# Substitutions in a minibinder against a Pseudoalteromonas C-type lysozyme inhibitor domain-containing protein

The target is a C-type lysozyme inhibitor domain-containing protein from Pseudoalteromonas.

Target sequence: MRVLVYFLLVGLIACSNNYQVSTINYKNLTKSQTFTLTSTCGDKVIAIKIEGYGNSTGSSVIHLMLNGEAYKSETLDGEFRFKWSGDWYSEKAIIRYIANSDSITNLTLSYRMECV

Starting binder sequence: SSSFNSAAADDLLIQIIDNRLRDLEAEEQGQGQGQDQQRRRRLRLQQQRLITEELIAKKQRLEERRRQRRQ

All structures and outcomes described here are computed predictions, plausible but untested by experiment.

## Trial 1: S6D, R20F and K58L

Together, S6D, R20F and K58L lower predicted affinity relative to the starting design. Originally, binder R20 in helix 1 forms a salt bridge with target D87, binder K58 in helix 2 hydrogen-bonds to the backbone of target D43, and binder S6 in helix 1 grazes target K44. The variant cannot be placed reliably. Phenylalanine and leucine cannot reproduce those polar bonds, a plausible cause, although no substitution is isolated. The starting sequence remains the working design.

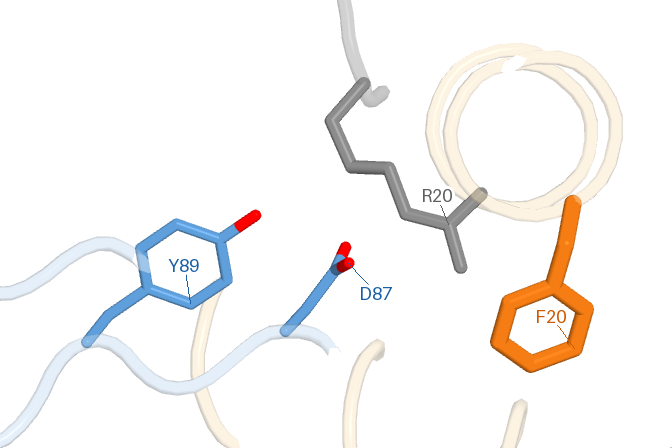
R20F near target D87 and Y89, with the variant overlaid on the earlier pose, the old side chain in gray, the new one in orange and target residues in blue. The close-ups each come from a single predicted structure, whose polar contacts are dashed; only those that persist from model to model count as bonds in the text.

## Trial 2: E54Q

E54Q makes the modelled interaction much stronger. In helix 2, the glutamate rests against target L66. The glutamine keeps that contact, adds target W88 and Y89, and hydrogen-bonds to the Y89 backbone. A neutral amide, able to donate a hydrogen bond, probably suits this hydrophobic setting better than a carboxylate. Nearby, binder E53 gains a hydrogen bond to target N67, and binder K58 a salt bridge to target E91. E54Q is carried forward.

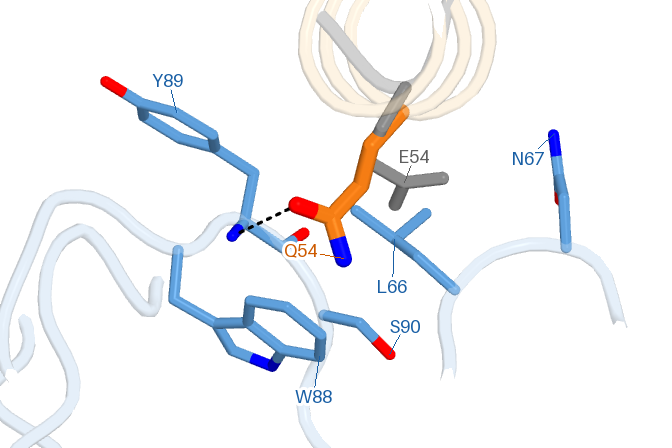
E54Q among target L66, N67, W88, Y89 and S90.

## Trial 3: I16F

With I16F, predicted affinity is lower. The helix 1 isoleucine only brushes target V116 in the working design, whereas phenylalanine lies against target I46 and Y89, and binder L13 gains contact with target V116. These added contacts do not explain the decline, but show that more hydrophobic contact need not improve a design. I16 is retained.

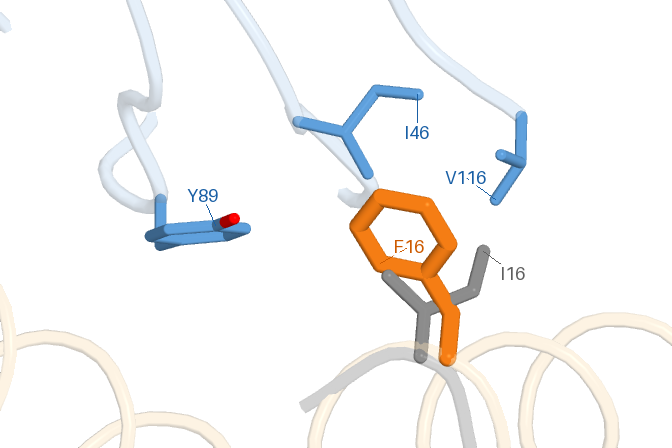
I16F with target I46, Y89 and V116.

## Trial 4: R65Y

R65Y weakens the modelled interaction. The arginine, late in helix 2, forms a salt bridge with target D43 while lying near the like charge of target K44. Tyrosine makes no lasting contact, although binder I16 now meets target I46. The salt bridge appears to be worth more than relief from the neighboring repulsion, and R65 stays.

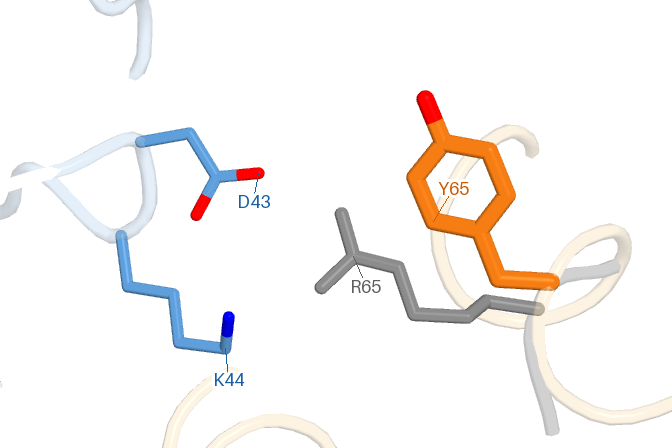
R65Y beside target D43 and K44.

## Trial 5: S6Q

S6Q leaves predicted affinity essentially unchanged. Serine scarcely reaches target K44, and the longer glutamine hydrogen-bonds to it. A bond this close to the binder's N-terminus may gain little over bonds to water. The substitution is not adopted.

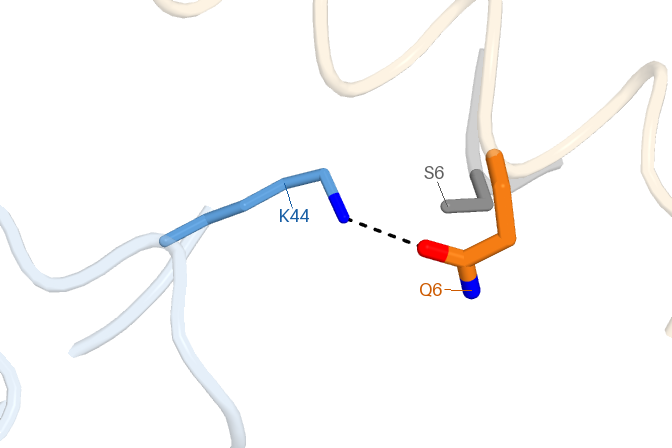
S6Q next to target K44.

## Trial 6: Q46R, Q48N and R61K

The helix 2 substitutions Q46R, Q48N and R61K give higher predicted affinity. At binder position 46, a hydrogen bond to target E69 becomes a salt bridge, joined by a hydrogen bond to the backbone of target A70. Binder K61 pairs with target E91, where R61 only skims target Y89. Neither residue at position 48 engages the target steadily. The new charge pairs may account for the gain, but their contributions are not separated. All three substitutions enter the working design.

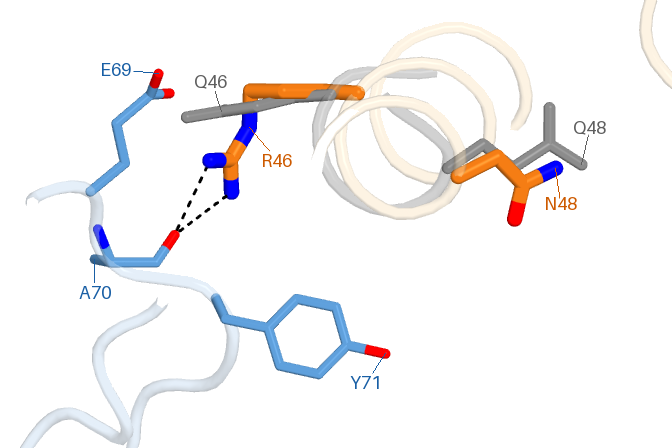
Q46R and Q48N with target E69, A70 and Y71.

## Trial 7: S6E, R49Y and Q54I

Combining S6E, R49Y and Q54I makes the modelled interaction much weaker. Binder E6 gains a salt bridge to target K44, but tyrosine at binder position 49 gives up the one to target E69. Binder I54 touches target L66, N67 and Y89, without glutamine's W88 contact or backbone hydrogen bond.

Binder R46 also loses its bond to target A70, binder L50 leaves target Y71, and binder I51 shifts from target Y89 to Y71. This suggests that helix 2 sits less well, with no single substitution clearly responsible. None is kept.

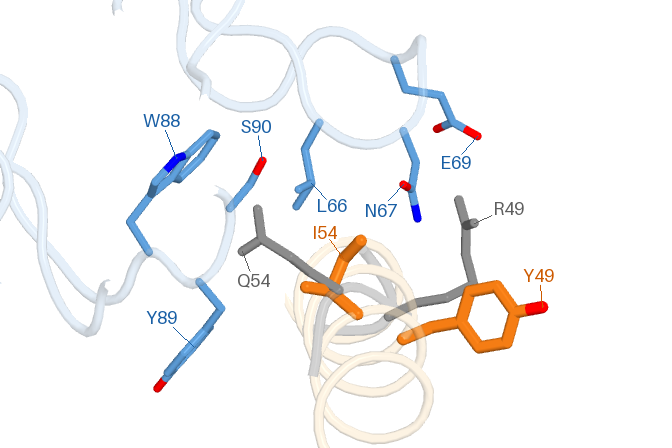
Q54I and R49Y with target L66, N67, E69, W88 and Y89.

## Trial 8: L50W and I51V

Predicted affinity is far lower with L50W and I51V. In the middle of helix 2, binder L50 normally nestles among target L66, E69 and Y71, while binder I51 meets target Y89. The variant has no dependable pose. Tryptophan may be too large for its site, or valine too short, and both original residues are retained.

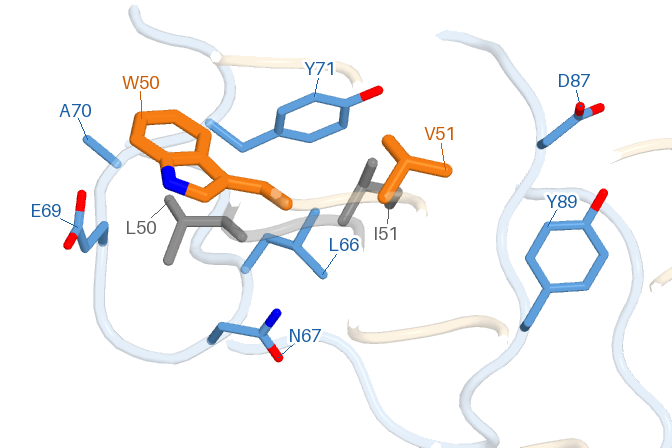
L50W and I51V with target L66, E69, Y71, D87 and Y89.

## Trial 9: I51E

I51E greatly weakens the modelled interaction. Isoleucine lies against target Y89, whereas glutamate contacts target Y71 and hydrogen-bonds to it. Binder I17 gains contact with target Y89, but binder Q54 loses both target W88 and its bond to the Y89 backbone. A charge at this hydrophobic position seems to unsettle the glutamine one helical turn away. The working design keeps I51.

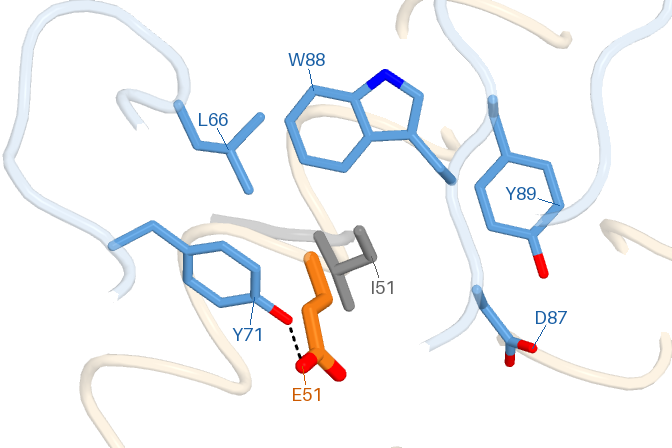
I51E among target L66, Y71, D87, W88 and Y89.

## Trial 10: A9Q and K58M

After A9Q and K58M, predicted affinity is about the same. In helix 1, binder Q9 keeps alanine's contact with target K44 and adds target V116. Binder M58 exchanges lysine's bonds to target D43 and E91 for contact with target Y89. Binder L13 also reaches target V116, and binder I51 reaches target L66 and Y71. Added packing may offset the lost polar bonds. Neither substitution is carried forward.

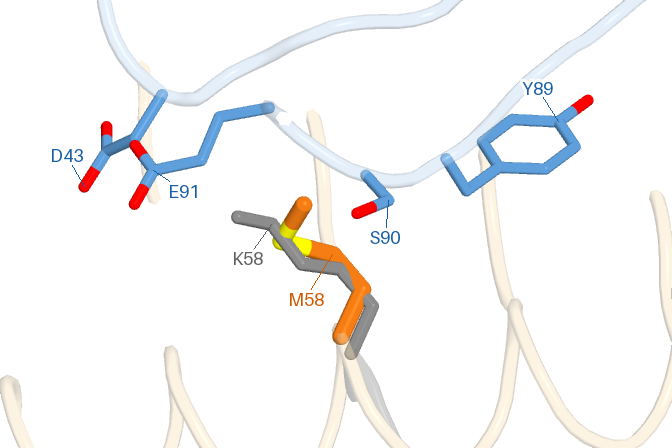
K58M with target D43, Y89, S90 and E91.

## Trial 11: S6W, L13W and L55Q

S6W, L13W and L55Q sharply lower predicted affinity. In the working design, target K44 is touched lightly by binder S6 and more fully by binder L13, while binder L55 leans on target Y89. The variant's placement is uncertain. Extra bulk on helix 1 or a polar side chain beside the target tyrosine could each be responsible. The set is dropped.

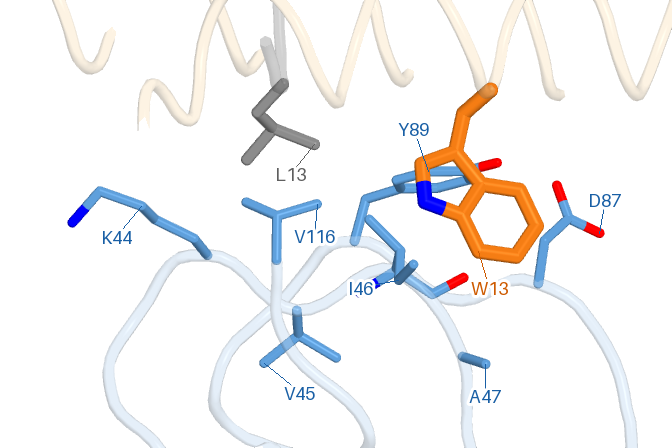
L13W, overlaid on the earlier pose, near target K44, I46, D87, Y89 and V116.

## Trial 12: L50F and K58D

The modelled interaction becomes much weaker with L50F and K58D. No reliable pose emerges. Phenylalanine may crowd the leucine's site among target L66, E69 and Y71, as proposed for tryptophan. Aspartate puts a negative charge where lysine bonds to the acidic target residues D43 and E91, a potential repulsion that methionine avoids in trial 10. The two effects cannot be distinguished, and the working design is unchanged.

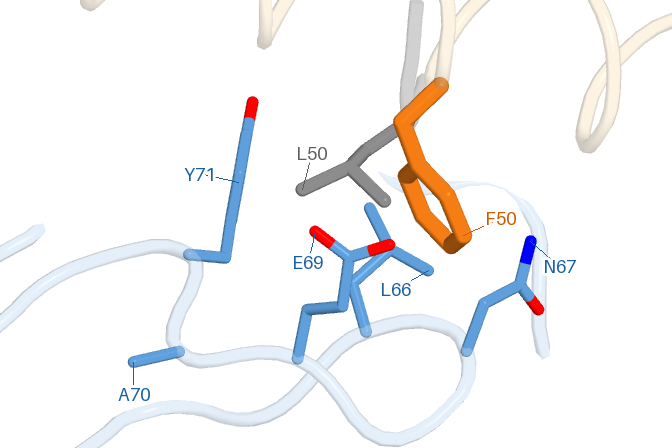
L50F, superposed on the earlier pose, with target L66, N67, E69, A70 and Y71.

## Trial 13: R20F and Q54D

Pairing R20F with Q54D gives far lower predicted affinity. The new contacts cannot be assigned with confidence. Phenylalanine cannot form arginine's salt bridge to target D87, and aspartate returns a negative charge to the site beside target L66, W88 and Y89, where glutamine outperforms glutamate. Either could contribute, and neither is kept.

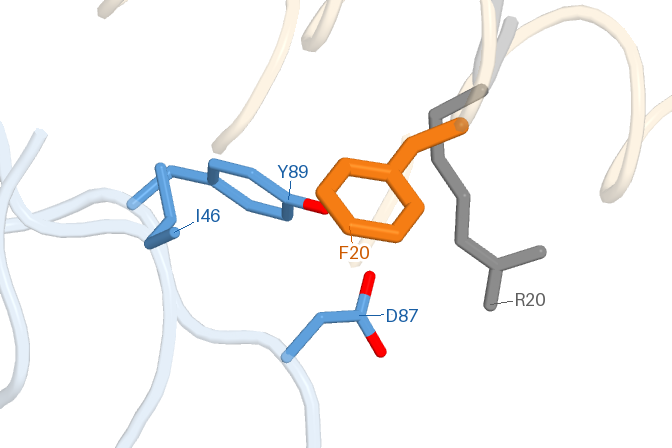
R20F, overlaid on the earlier pose, with target I46, D87 and Y89.

## Trial 14: R20H

R20H alone makes the modelled interaction much weaker. Histidine still touches target D87 and adds packing and a hydrogen bond with target Y89, but the salt bridge is gone. The position probably needs arginine's positive charge and reach, which also fits the poorer results of the variants containing R20F. R20 stays.

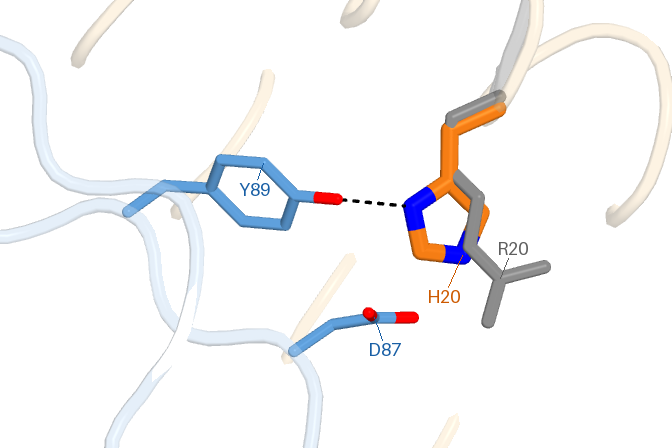
R20H with target D87 and Y89, the old binder superposed on the new pose.

## Trial 15: E53L, Q54V and L55F

Predicted affinity falls steeply with E53L, Q54V and L55F. The model finds no trustworthy arrangement for this variant. Its nonpolar side chains cannot supply the hydrogen bonds from binder E53 to target N67 or from binder Q54 to the target Y89 backbone, and binder F55 adds bulk where leucine meets that tyrosine. Any of these might matter, and all three are discarded.

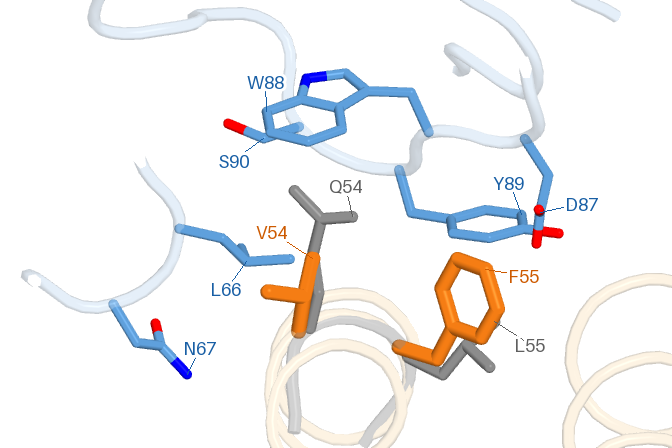
Q54V and L55F, overlaid on the earlier pose, with target L66, N67, D87, W88 and Y89.

## Trial 16: S6Y and Q54V

S6Y with Q54V weakens the modelled interaction greatly. Binder Y6 lies more fully against target K44 than serine does, but binder V54 retains only target L66 of glutamine's partners. Binder D10 loses its packing against target K44, binder R49 loses its salt bridge to target E69, and binder I51 moves from target Y89 to Y71. A new hydrogen bond from binder K58 to the target Y89 backbone apparently fails to compensate. The pair is not adopted.

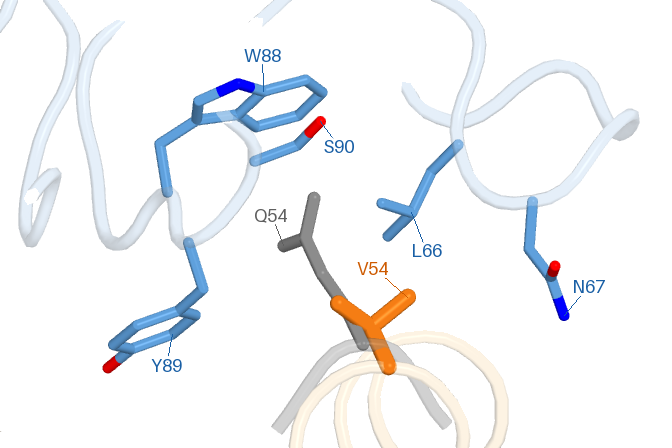
Q54V with target L66, N67, W88, Y89 and S90.

## Trial 17: R20F, Q54D and K58L

R20F, Q54D and K58L together yield much lower predicted affinity. As in trial 13, the pose is unresolved. The original side chains bond to target D87, the target Y89 backbone, and target D43 and E91, respectively, so the variant probably loses polar anchors on both helices at once. The working design stands.

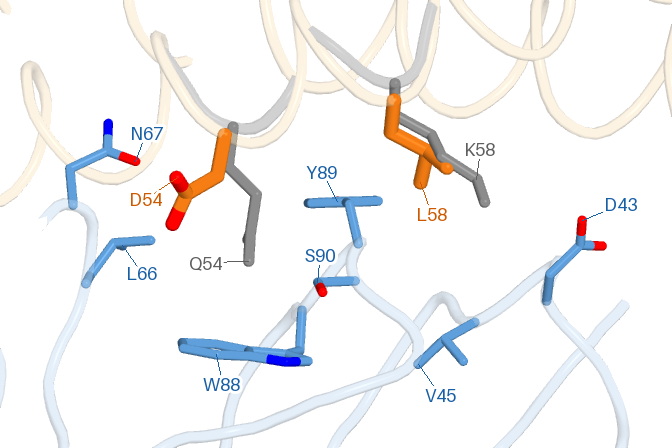
Q54D and K58L, superposed on the earlier pose, near target D43, V45, L66, W88 and Y89.

## Trial 18: Q54V

On its own, Q54V makes the modelled interaction far weaker. Valine only grazes target L66, N67 and Y89, with no W88 contact or backbone hydrogen bond. Along the helix, binder R46, R49 and L50 lose their interactions with target A70, E69 and Y71, respectively. Glutamine's length and amide thus appear to help seat helix 2, and this substitution could suffice to explain trials 15 and 16. Q54 is retained.

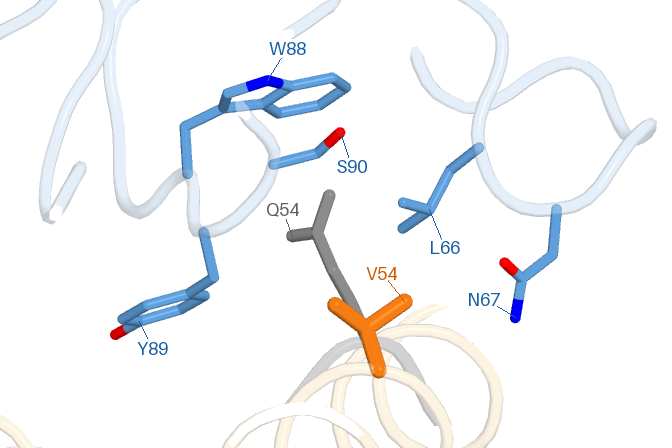
Q54V among target L66, N67, W88, Y89 and S90.

## Trial 19: S6D and D36G

With S6D and D36G, predicted affinity is much higher. Binder D6, like serine, makes only glancing contact with target K44, and position 36, in the binder's loop, has no persistent target contact before or after. Binder L13 gains contact with target V116, but it also does so in trials 3 and 10 without overall benefit, so the contacts do not explain the gain. Longer-range electrostatics or a more flexible loop might contribute. Neither substitution is tested alone, and both are carried forward.

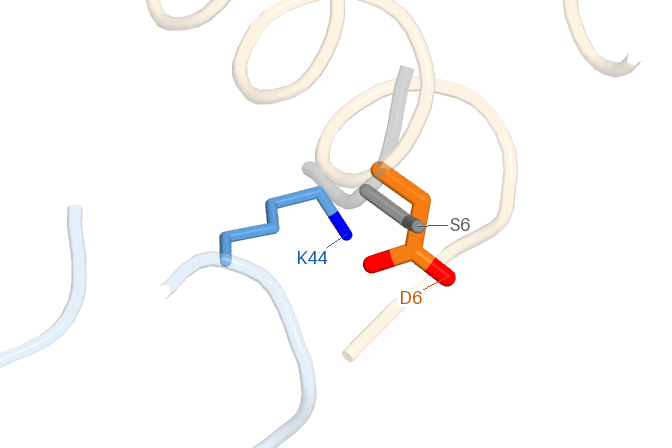
S6D near target K44.

## The design with S6D, D36G, Q46R, Q48N, E54Q and R61K

The best design overall combines the substitutions of trials 2, 6 and 19. Its predicted affinity is far higher than that of the starting design, and its interface is modelled with confidence.

Final binder sequence: SSSFNDAAADDLLIQIIDNRLRDLEAEEQGQGQGQGQQRRRRLRLRQNRLITEQLIAKKQKLEERRRQRRQ

Binder R46 keeps its hydrogen bond to the target A70 backbone, but the two salt bridges gained in trial 6 are not among the final contacts, which leaves their importance uncertain.

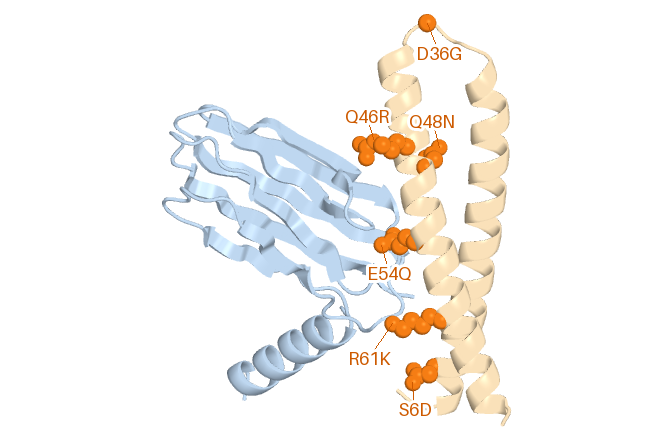
The final complex, with the target in pale blue, the binder in pale orange and side chains that differ from the start as orange spheres.

## What the predictions favor against this target

The predictions favor a helix laid across target L66, Y71, W88 and Y89. Its clearest requirement is glutamine at binder position 54, a neutral side chain that fits against hydrophobic residues while hydrogen-bonding to the target Y89 backbone. Medium-sized aliphatic residues at binder positions 50, 51 and 55 surround it, although only position 51 is tested alone. Binder R46, Q47 and E53 add hydrogen bonds to the target's A70 backbone, Y71 backbone and N67, respectively.

Around this core, the models favor complementary charges. Single substitutions support arginine at binder position 20, facing target D87, and at position 65, facing target D43. Binder R49, K58 and D10 pair with target E69, E91 and K44, respectively, although methionine is tolerated at position 58 alongside A9Q. Binder A9, L12 and L13 provide nonpolar contact with target K44 and V116.

The predictions disfavor glutamate or valine at binder position 54, glutamate at 51, histidine at 20, tyrosine at 65 and phenylalanine at 16. Aromatic residues at 13, 20, 49, 50 and 55, isoleucine at 54 and aspartate at 54 or 58 also fare poorly, but are tested only in combinations. Extra contacts alone are an unreliable guide: the favored designs keep the central glutamine seated and the flanking arginines paired.